Designing a nanobody against a Deinococcus nucleotidyltransferase domain-containing protein

The target is a nucleotidyltransferase domain-containing protein from Deinococcus.

Target sequence: MPDLHSVEHPVHRRLLAHELARAEEAGALGVMLCGSVARGTAWPTSDLDLRLYWREARPFEVEEREGVLIERHGHTLERARGQVEQGGSRLYAWAEGRMLHDPTGQLTRLQTQAVERLSAYQTPPAEARALAHWLRSTLVKLAGAGERQAAFLIQANTWKLAEALCAVNHRPIPPVTLMWETLPDLPLQPEGDWPGPLLLGDTGQRREAFAFVVCWVLPHLTAPALTLSPWHNLT

Starting nanobody binder, numbered sequentially rather than by an antibody scheme: QVQLVESGGGLVRTGGSLRLSCAASGSTLKDRTVKWYRQAPGLQREWIATIPPDGSTYYASSVEGRFTGSRENEETVYLYLNNLEPEDTAVYYCEVYNSAAARHYWGQGTQVTVSS

The two are predicted to dock like this:
Amino acid sequence: MPDLHSVEHPVHRRLLAHELARAEEAGALGVMLCGSVARGTAWPTSDLDLRLYWREARPFEVEEREGVLIERHGHTLERARGQVEQGGSRLYAWAEGRMLHDPTGQLTRLQTQAVERLSAYQTPPAEARALAHWLRSTLVKLAGAGERQAAFLIQANTWKLAEALCAVNHRPIPPVTLMWETLPDLPLQPEGDWPGPLLLGDTGQRREAFAFVVCWVLPHLTAPALTLSPWHNLT
Amino acid sequence: QVQLVESGGGLVRTGGSLRLSCAASGSTLKDRTVKWYRQAPGLQREWIATIPPDGSTYYASSVEGRFTGSRENEETVYLYLNNLEPEDTAVYYCEVYNSAAARHYWGQGTQVTVSS
């Protein structure tokens, strides 16, 4: 049995104990906890994101108990294998997941594969070129933009900067909810507090910060063979 | 590659106090949730504290009221261990989750020994 005592908040521990007992009695093939509770970054009111594995798929369920939303995703083992094989942003959930029930070890083996695929990921050169083209085009539009148009263009394209930074680091785009937590952890990025002026500055400061980050990423995107993955050195 | 380093452990008598530190080589802990664990010989690793960047703190019931986490600067996270007892003897670890690596990073640990 997994040690639920490592889950920080008592409300989550109680709810997980009940959910695990329910799932085991019902014959679940496995249970994996994902999300902020699995990562150890949760607040007491954070949702419980449960992946339950069955011989046959079961519908998504949500229930509120004690102020916490409990989300139950019913998957087959075949779907689990497909998620890891397909890769991309889905690998993050697999890597962060805590195995609450895995009697055959199959889910743990899939998790190991997901971590390995993240370590081995390389940004496709075509994807890097498309990002570079997009950002270069955005700079051209900004040069001709009035104040309102510039504010809109910067806001609308801040996500593309995040995608480009992930690409420079040879990481798949993380799920939307993890993007902001992921950016500070990227080893290859511009020095200084570029997010401050970009997110909190006036329009002029935001223009300068946006252009600064774009000018920094473009050489890395256009010569990806010269940018080695920082992850292949993990030992 | 980010590496966590704990320090401040040592030998102390029952009732004594220690201050543990957690720092990251080549990075800052300013915006990172830091968790503290301990592991006594022959036992499983036990969560004891969580110190998010927002100034809140969370503790296991076994240490609440005696241990205090704090952020006194942008680089280092501290854990003050007060009223220590022999059952607090363990290797103490700090841990962060790195979203870009999709991994939990652990320090090598610092030994705390509490004598009678």

All structures and binding outcomes described here are computed predictions, not measurements.

Hypothetically, would Y58W and H104Y together make this binder worse at binding the target or better? Better, by prediction. The starting design cannot be placed on the target with confidence, but this variant can. In the binder's CDR2 loop, Trp58 rests against the target's Glu8, His9 and Pro44. In CDR3, Tyr104 hydrogen-bonds to the backbone of target Ala38 and Glu96 and lies against Glu96 and Arg98. Tryptophan's broader ring and tyrosine's longer reach may each help anchor a loop, though their effects cannot be separated here. This variant becomes the template, the design on which further replacements are made.

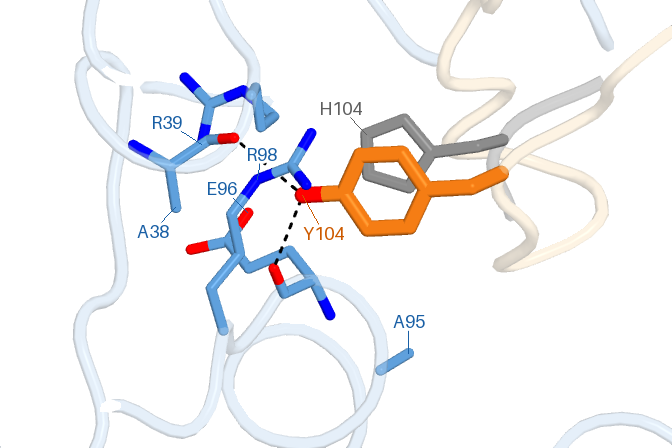
H104Y near target Ala38, Glu96 and Arg98, with the old side chain in gray, the new one in orange and target residues in blue. Throughout, dashed lines are the polar contacts of just the one model drawn; some don't hold up in repeat predictions, and the text doesn't count them.

Can you tell whether Y97W with A101E affects how the binder binds the target? It seems to: predicted binding weakens. Both positions are in CDR3. Trp97 keeps the contacts of Tyr97 with target Arg39 and Glu96 and adds Ala95. Ala101 only grazes target Arg171, Trp231 and Leu234, whereas Glu101 meets Ser229 and hydrogen-bonds to it.

The binder also shifts. It picks up some packing elsewhere, but its Ser99 loses hydrogen bonds to target Thr182 and its Ala100 leaves target Trp231. These losses may outweigh the gains, and the template stays as it is.

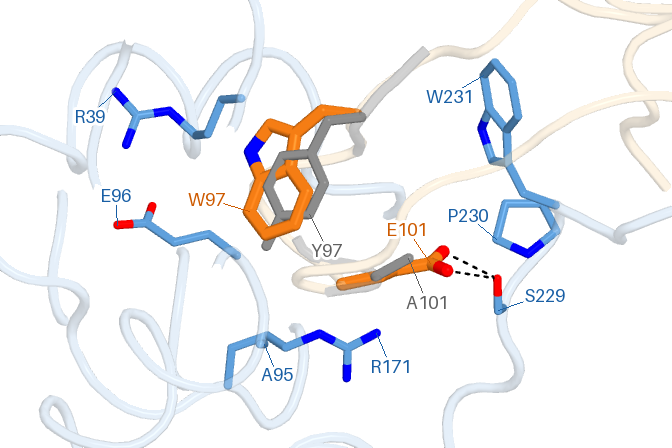
Y97W and A101E with target Arg39, Ala95, Glu96, Arg171, Ser229 and Trp231.

Would Y97F with A101E leave the binder binding the target any differently from the template? Yes, it is expected to bind more weakly. No reliable placement emerges, so there are no new contacts to compare. Phenylalanine removes only the hydroxyl of Tyr97, while glutamate adds both length and charge at the edge of the interface. A101E is common to this variant and the previous one, which makes it a suspect, but neither isolates it. Both replacements are dropped.

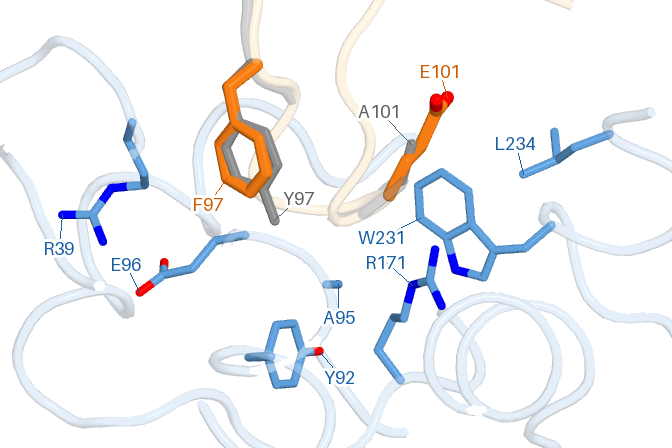
Y97F and A101E with target Arg39, Glu96, Arg171, Trp231 and Leu234.

Is the A100Q variant predicted to bind the target more strongly? No, it appears to bind far more weakly. In the template, Ala100 of CDR3 nestles against target Asp185, Leu186 and Trp231, and its backbone hydrogen-bonds to Arg171. With glutamine there, the binder has no dependable position. A likely reading is that this spot fits a methyl group and cannot take a long polar side chain without displacing the loop. Ala100 stays.

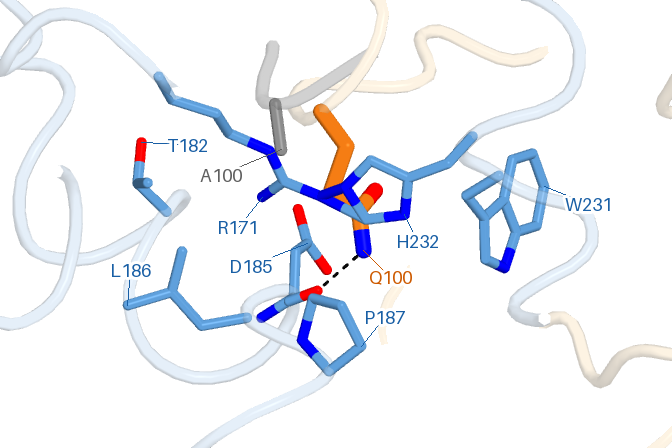
A100Q among target Arg171, Asp185, Leu186 and Trp231.

Is predicted binding to the target lower or higher after Y97P? Much lower. The ring of Tyr97 lies against target Arg39 and Glu96, and with proline in its place the complex becomes uncertain. Proline removes that aromatic surface, restricts the backbone and lacks an amide hydrogen, so it may both give up the contact and distort the base of CDR3. The template keeps Tyr97.

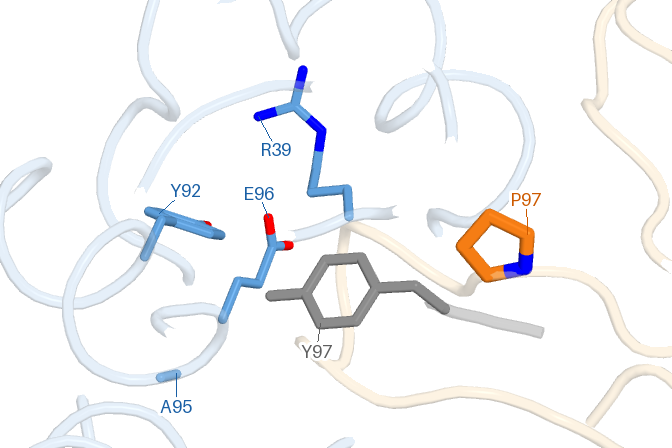
Y97P beside target Arg39, Tyr92, Ala95 and Glu96.

Does D54G build on or undermine what the template already does well? It undermines it, and modelled binding is weaker. Asp54 in CDR2 only brushes target Trp43, yet the glycine variant cannot be positioned reliably. So light a contact does not explain the result. Glycine's flexibility might loosen the loop, but that is conjecture. Asp54 is retained.

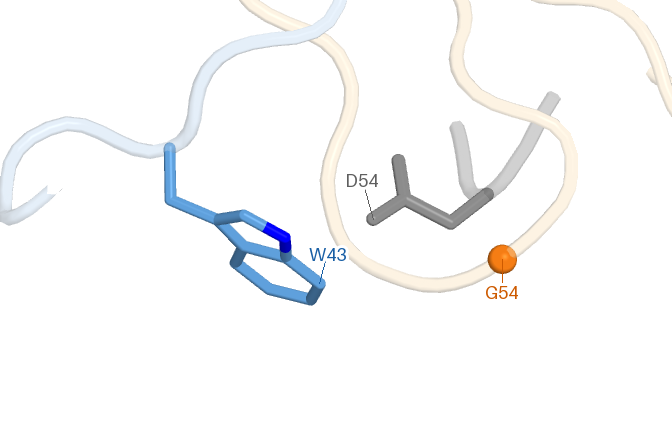
D54G next to target Trp43.

Hypothetically, would S99T make this binder worse at binding the target or better? Neither, as far as the prediction shows. Ser99 in CDR3 touches target Leu178 and hydrogen-bonds to the backbone of Glu181 and Thr182, as well as to the Thr182 side chain. Thr99 sits against Leu178 and Thr182 without those bonds. Packing from the extra methyl group may offset the lost polar contacts, which suggests that they are not essential. With no clear gain, the template is unchanged.

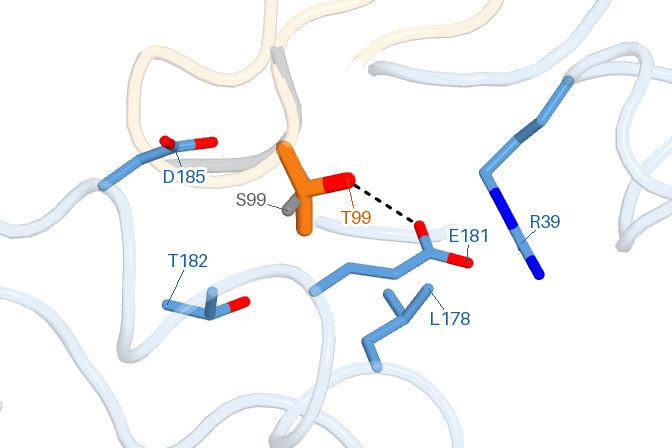
S99T with target Leu178, Glu181 and Thr182.

Can you tell whether P52Q affects how the binder binds the target? It seems to: predicted binding improves. Pro52 in CDR2 makes no lasting contact, whereas Gln52 hydrogen-bonds to the backbone of target Thr41 and Ala42. An amide on a flexible side chain is well suited to the exposed backbone of a loop, which probably accounts for the gain. Elsewhere, the backbone of binder Ser99 gains a hydrogen bond to target Asp185, while binder Lys35 and Tyr37 lose touch with target Ser6. P52Q joins the template.

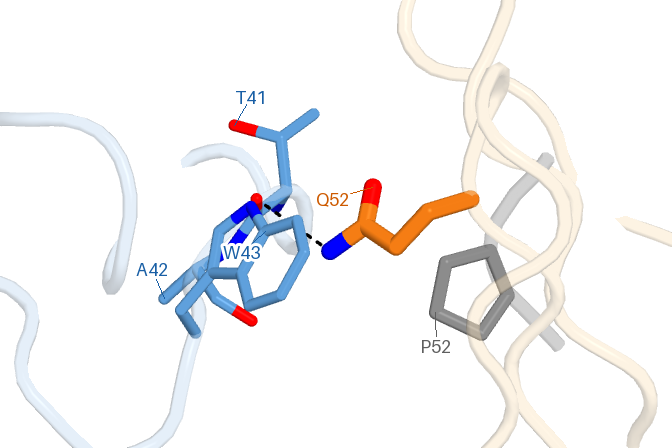
P52Q beside target Thr41, Ala42 and Trp43.

Would Y97F alone leave the binder binding the target any differently from the template? No, computed binding is essentially the same. Phe97 meets target Arg39 and Glu96 just as tyrosine does, so the hydroxyl looks dispensable. Other contacts change without net benefit: for example, binder Lys35 regains its hydrogen bond to target Ser6, while binder Trp58 slips off target Pro44. The result adds to the suspicion that A101E caused the earlier setback with Y97F, although the template has since acquired Gln52. Tyr97 stays.

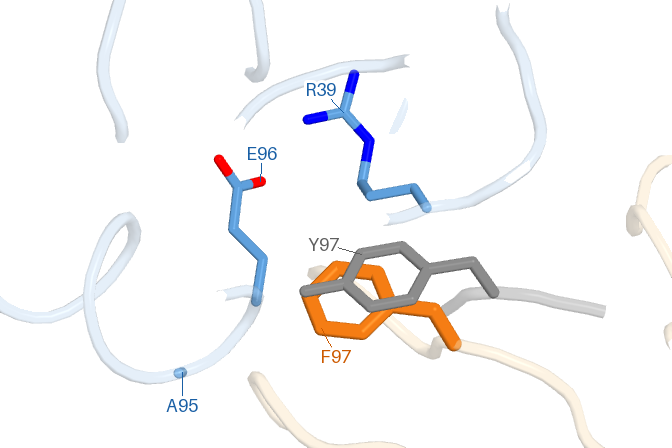
Y97F with target Arg39, Ala95 and Glu96.

Is the Q52I variant predicted to bind the target more strongly? No, it appears to bind far more weakly. Isoleucine's branched, nonpolar side chain cannot make the hydrogen bonds that Gln52 offers to target Thr41 and Ala42, and no convincing complex forms. Proline lacks those bonds too and still allows a defined complex, so isoleucine's shape or its effect on CDR2 may carry a further cost. The template keeps Gln52.

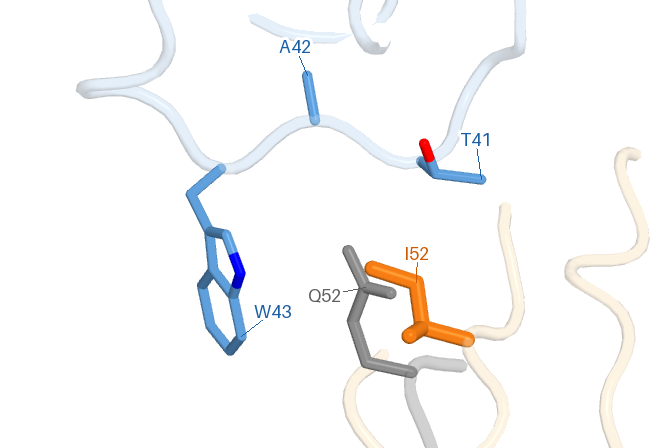
Q52I beside target Thr41, Ala42 and Trp43.

Is predicted binding lower or higher after W58L together with R103L? Much lower. In the template, Trp58 spans target His9, Trp43 and Pro44, while Leu58 reaches only Glu8 and His9. In CDR3, Leu103 settles against target Leu234, which Arg103 hardly reaches. The binder recovers its contacts with target Ser6, but its Gln52 loses the hydrogen bond to Ala42 and its Ser99 parts from Thr182. Losing the broad ring against the target's Trp43 and Pro44 is a plausible cause, though R103L may share the blame. Neither replacement is kept.

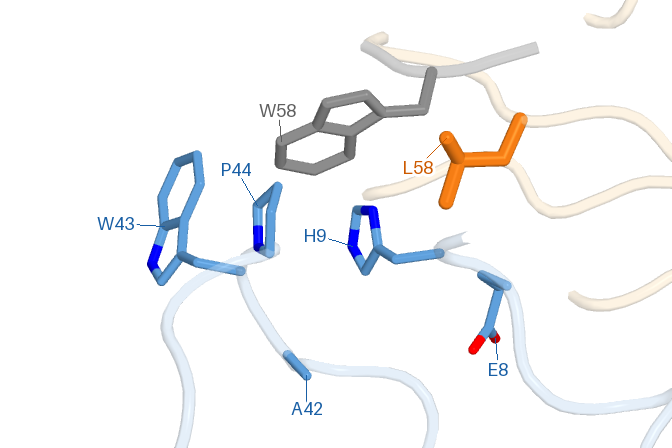
W58L with target Glu8, His9, Trp43 and Pro44.

Does Q52F with W58Y build on or undermine what the template already does well? It undermines it severely, according to the prediction. The binder's position becomes uncertain, so only the old contacts offer clues. Phenylalanine has no polar group for the backbone of target Thr41 and Ala42, and tyrosine offers a smaller ring to His9, Trp43 and Pro44. Both CDR2 replacements face the same target loop, and either or both could be responsible. The template stands.

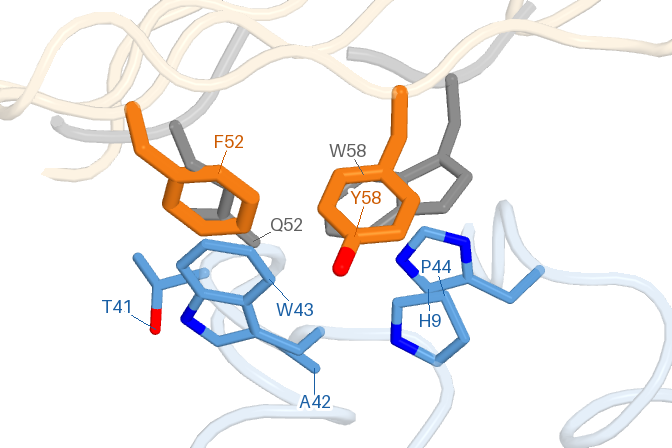
Q52F and W58Y with target His9, Thr41, Ala42, Trp43 and Pro44.

Hypothetically, would S99W make this binder worse at binding the target or better? Far worse, as modelled. In the current template, Ser99 touches target Thr182 and hydrogen-bonds through its backbone to Asp185. Trp99 preserves these contacts and adds Arg39 and Leu178, but neighboring binder Ala100 comes away from target Trp231. The bulky ring may be prying CDR3 out of its close fit, although the contacts only partly explain so large a drop. The replacement is discarded.

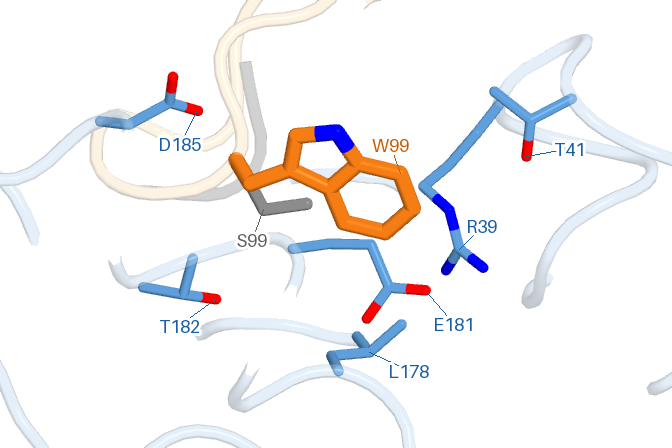
S99W among target Arg39, Leu178, Thr182 and Asp185.

Can you tell whether S99L affects how the binder binds the target? It seems to: predicted binding improves. Leu99 keeps serine's contact with target Thr182 and its backbone hydrogen bond to Asp185, and extends to Arg39 and Glu181. The backbone of binder Ala100 now also bonds to Asp185, and binder Tyr104 gains a hydrogen bond to the backbone of Arg39. Leucine plausibly fills space that serine and threonine leave open, without the crowding that tryptophan may cause. S99L joins the template.

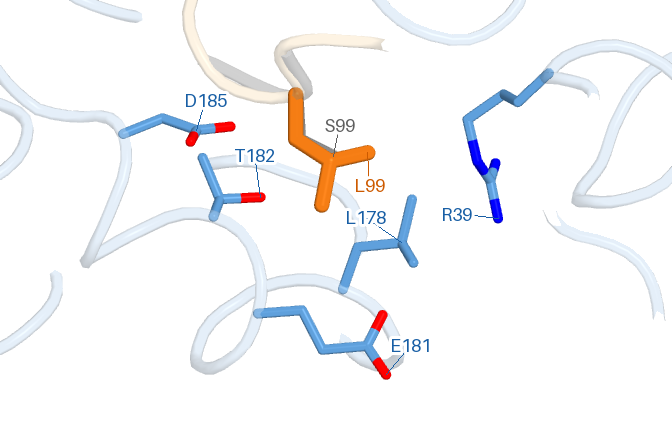
S99L among target Arg39, Glu181, Thr182 and Asp185.

The best design overall carries P52Q, Y58W, S99L and H104Y. It is predicted to bind far better than the starting nanobody, with moderate confidence in the modelled interface.

Final sequence: QVQLVESGGGLVRTGGSLRLSCAASGSTLKDRTVKWYRQAPGLQREWIATIQPDGSTWYASSVEGRFTGSRENEETVYLYLNNLEPEDTAVYYCEVYNLAAARYYWGQGTQVTVSS

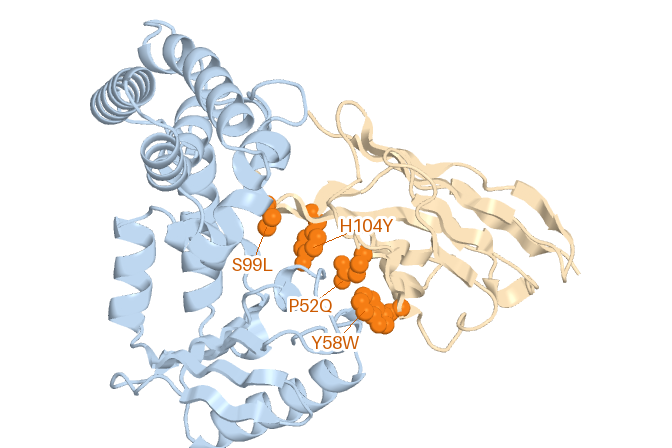
The whole final complex, with the target in pale blue, the binder in pale orange and the side chains that differ from the start as orange spheres.

The predictions favor a binder that holds this target with both CDR2 and CDR3. In CDR2, they favor glutamine at 52 to hydrogen-bond with the backbone of target Thr41 and Ala42, and a broad tryptophan ring at 58 against His9, Trp43 and Pro44. In CDR3, they favor tyrosine or phenylalanine at 97 against target Arg39 and Glu96, a medium-sized nonpolar leucine at 99, a small alanine at 100 beside Trp231, and tyrosine at 104 to reach the backbone of Ala38 and Arg39. The evidence for 58 and 104 comes only from paired replacements. Binder Arg32 and Lys35 form modelled salt bridges with target Asp185 and Glu8, respectively, though no variant tests them.

The predictions argue against isoleucine at binder position 52, glycine at 54, proline at 97, tryptophan at 99 and glutamine at 100. Less certainly, since these appear only in pairs, they also discourage phenylalanine at 52, smaller side chains at 58 and glutamate at 101.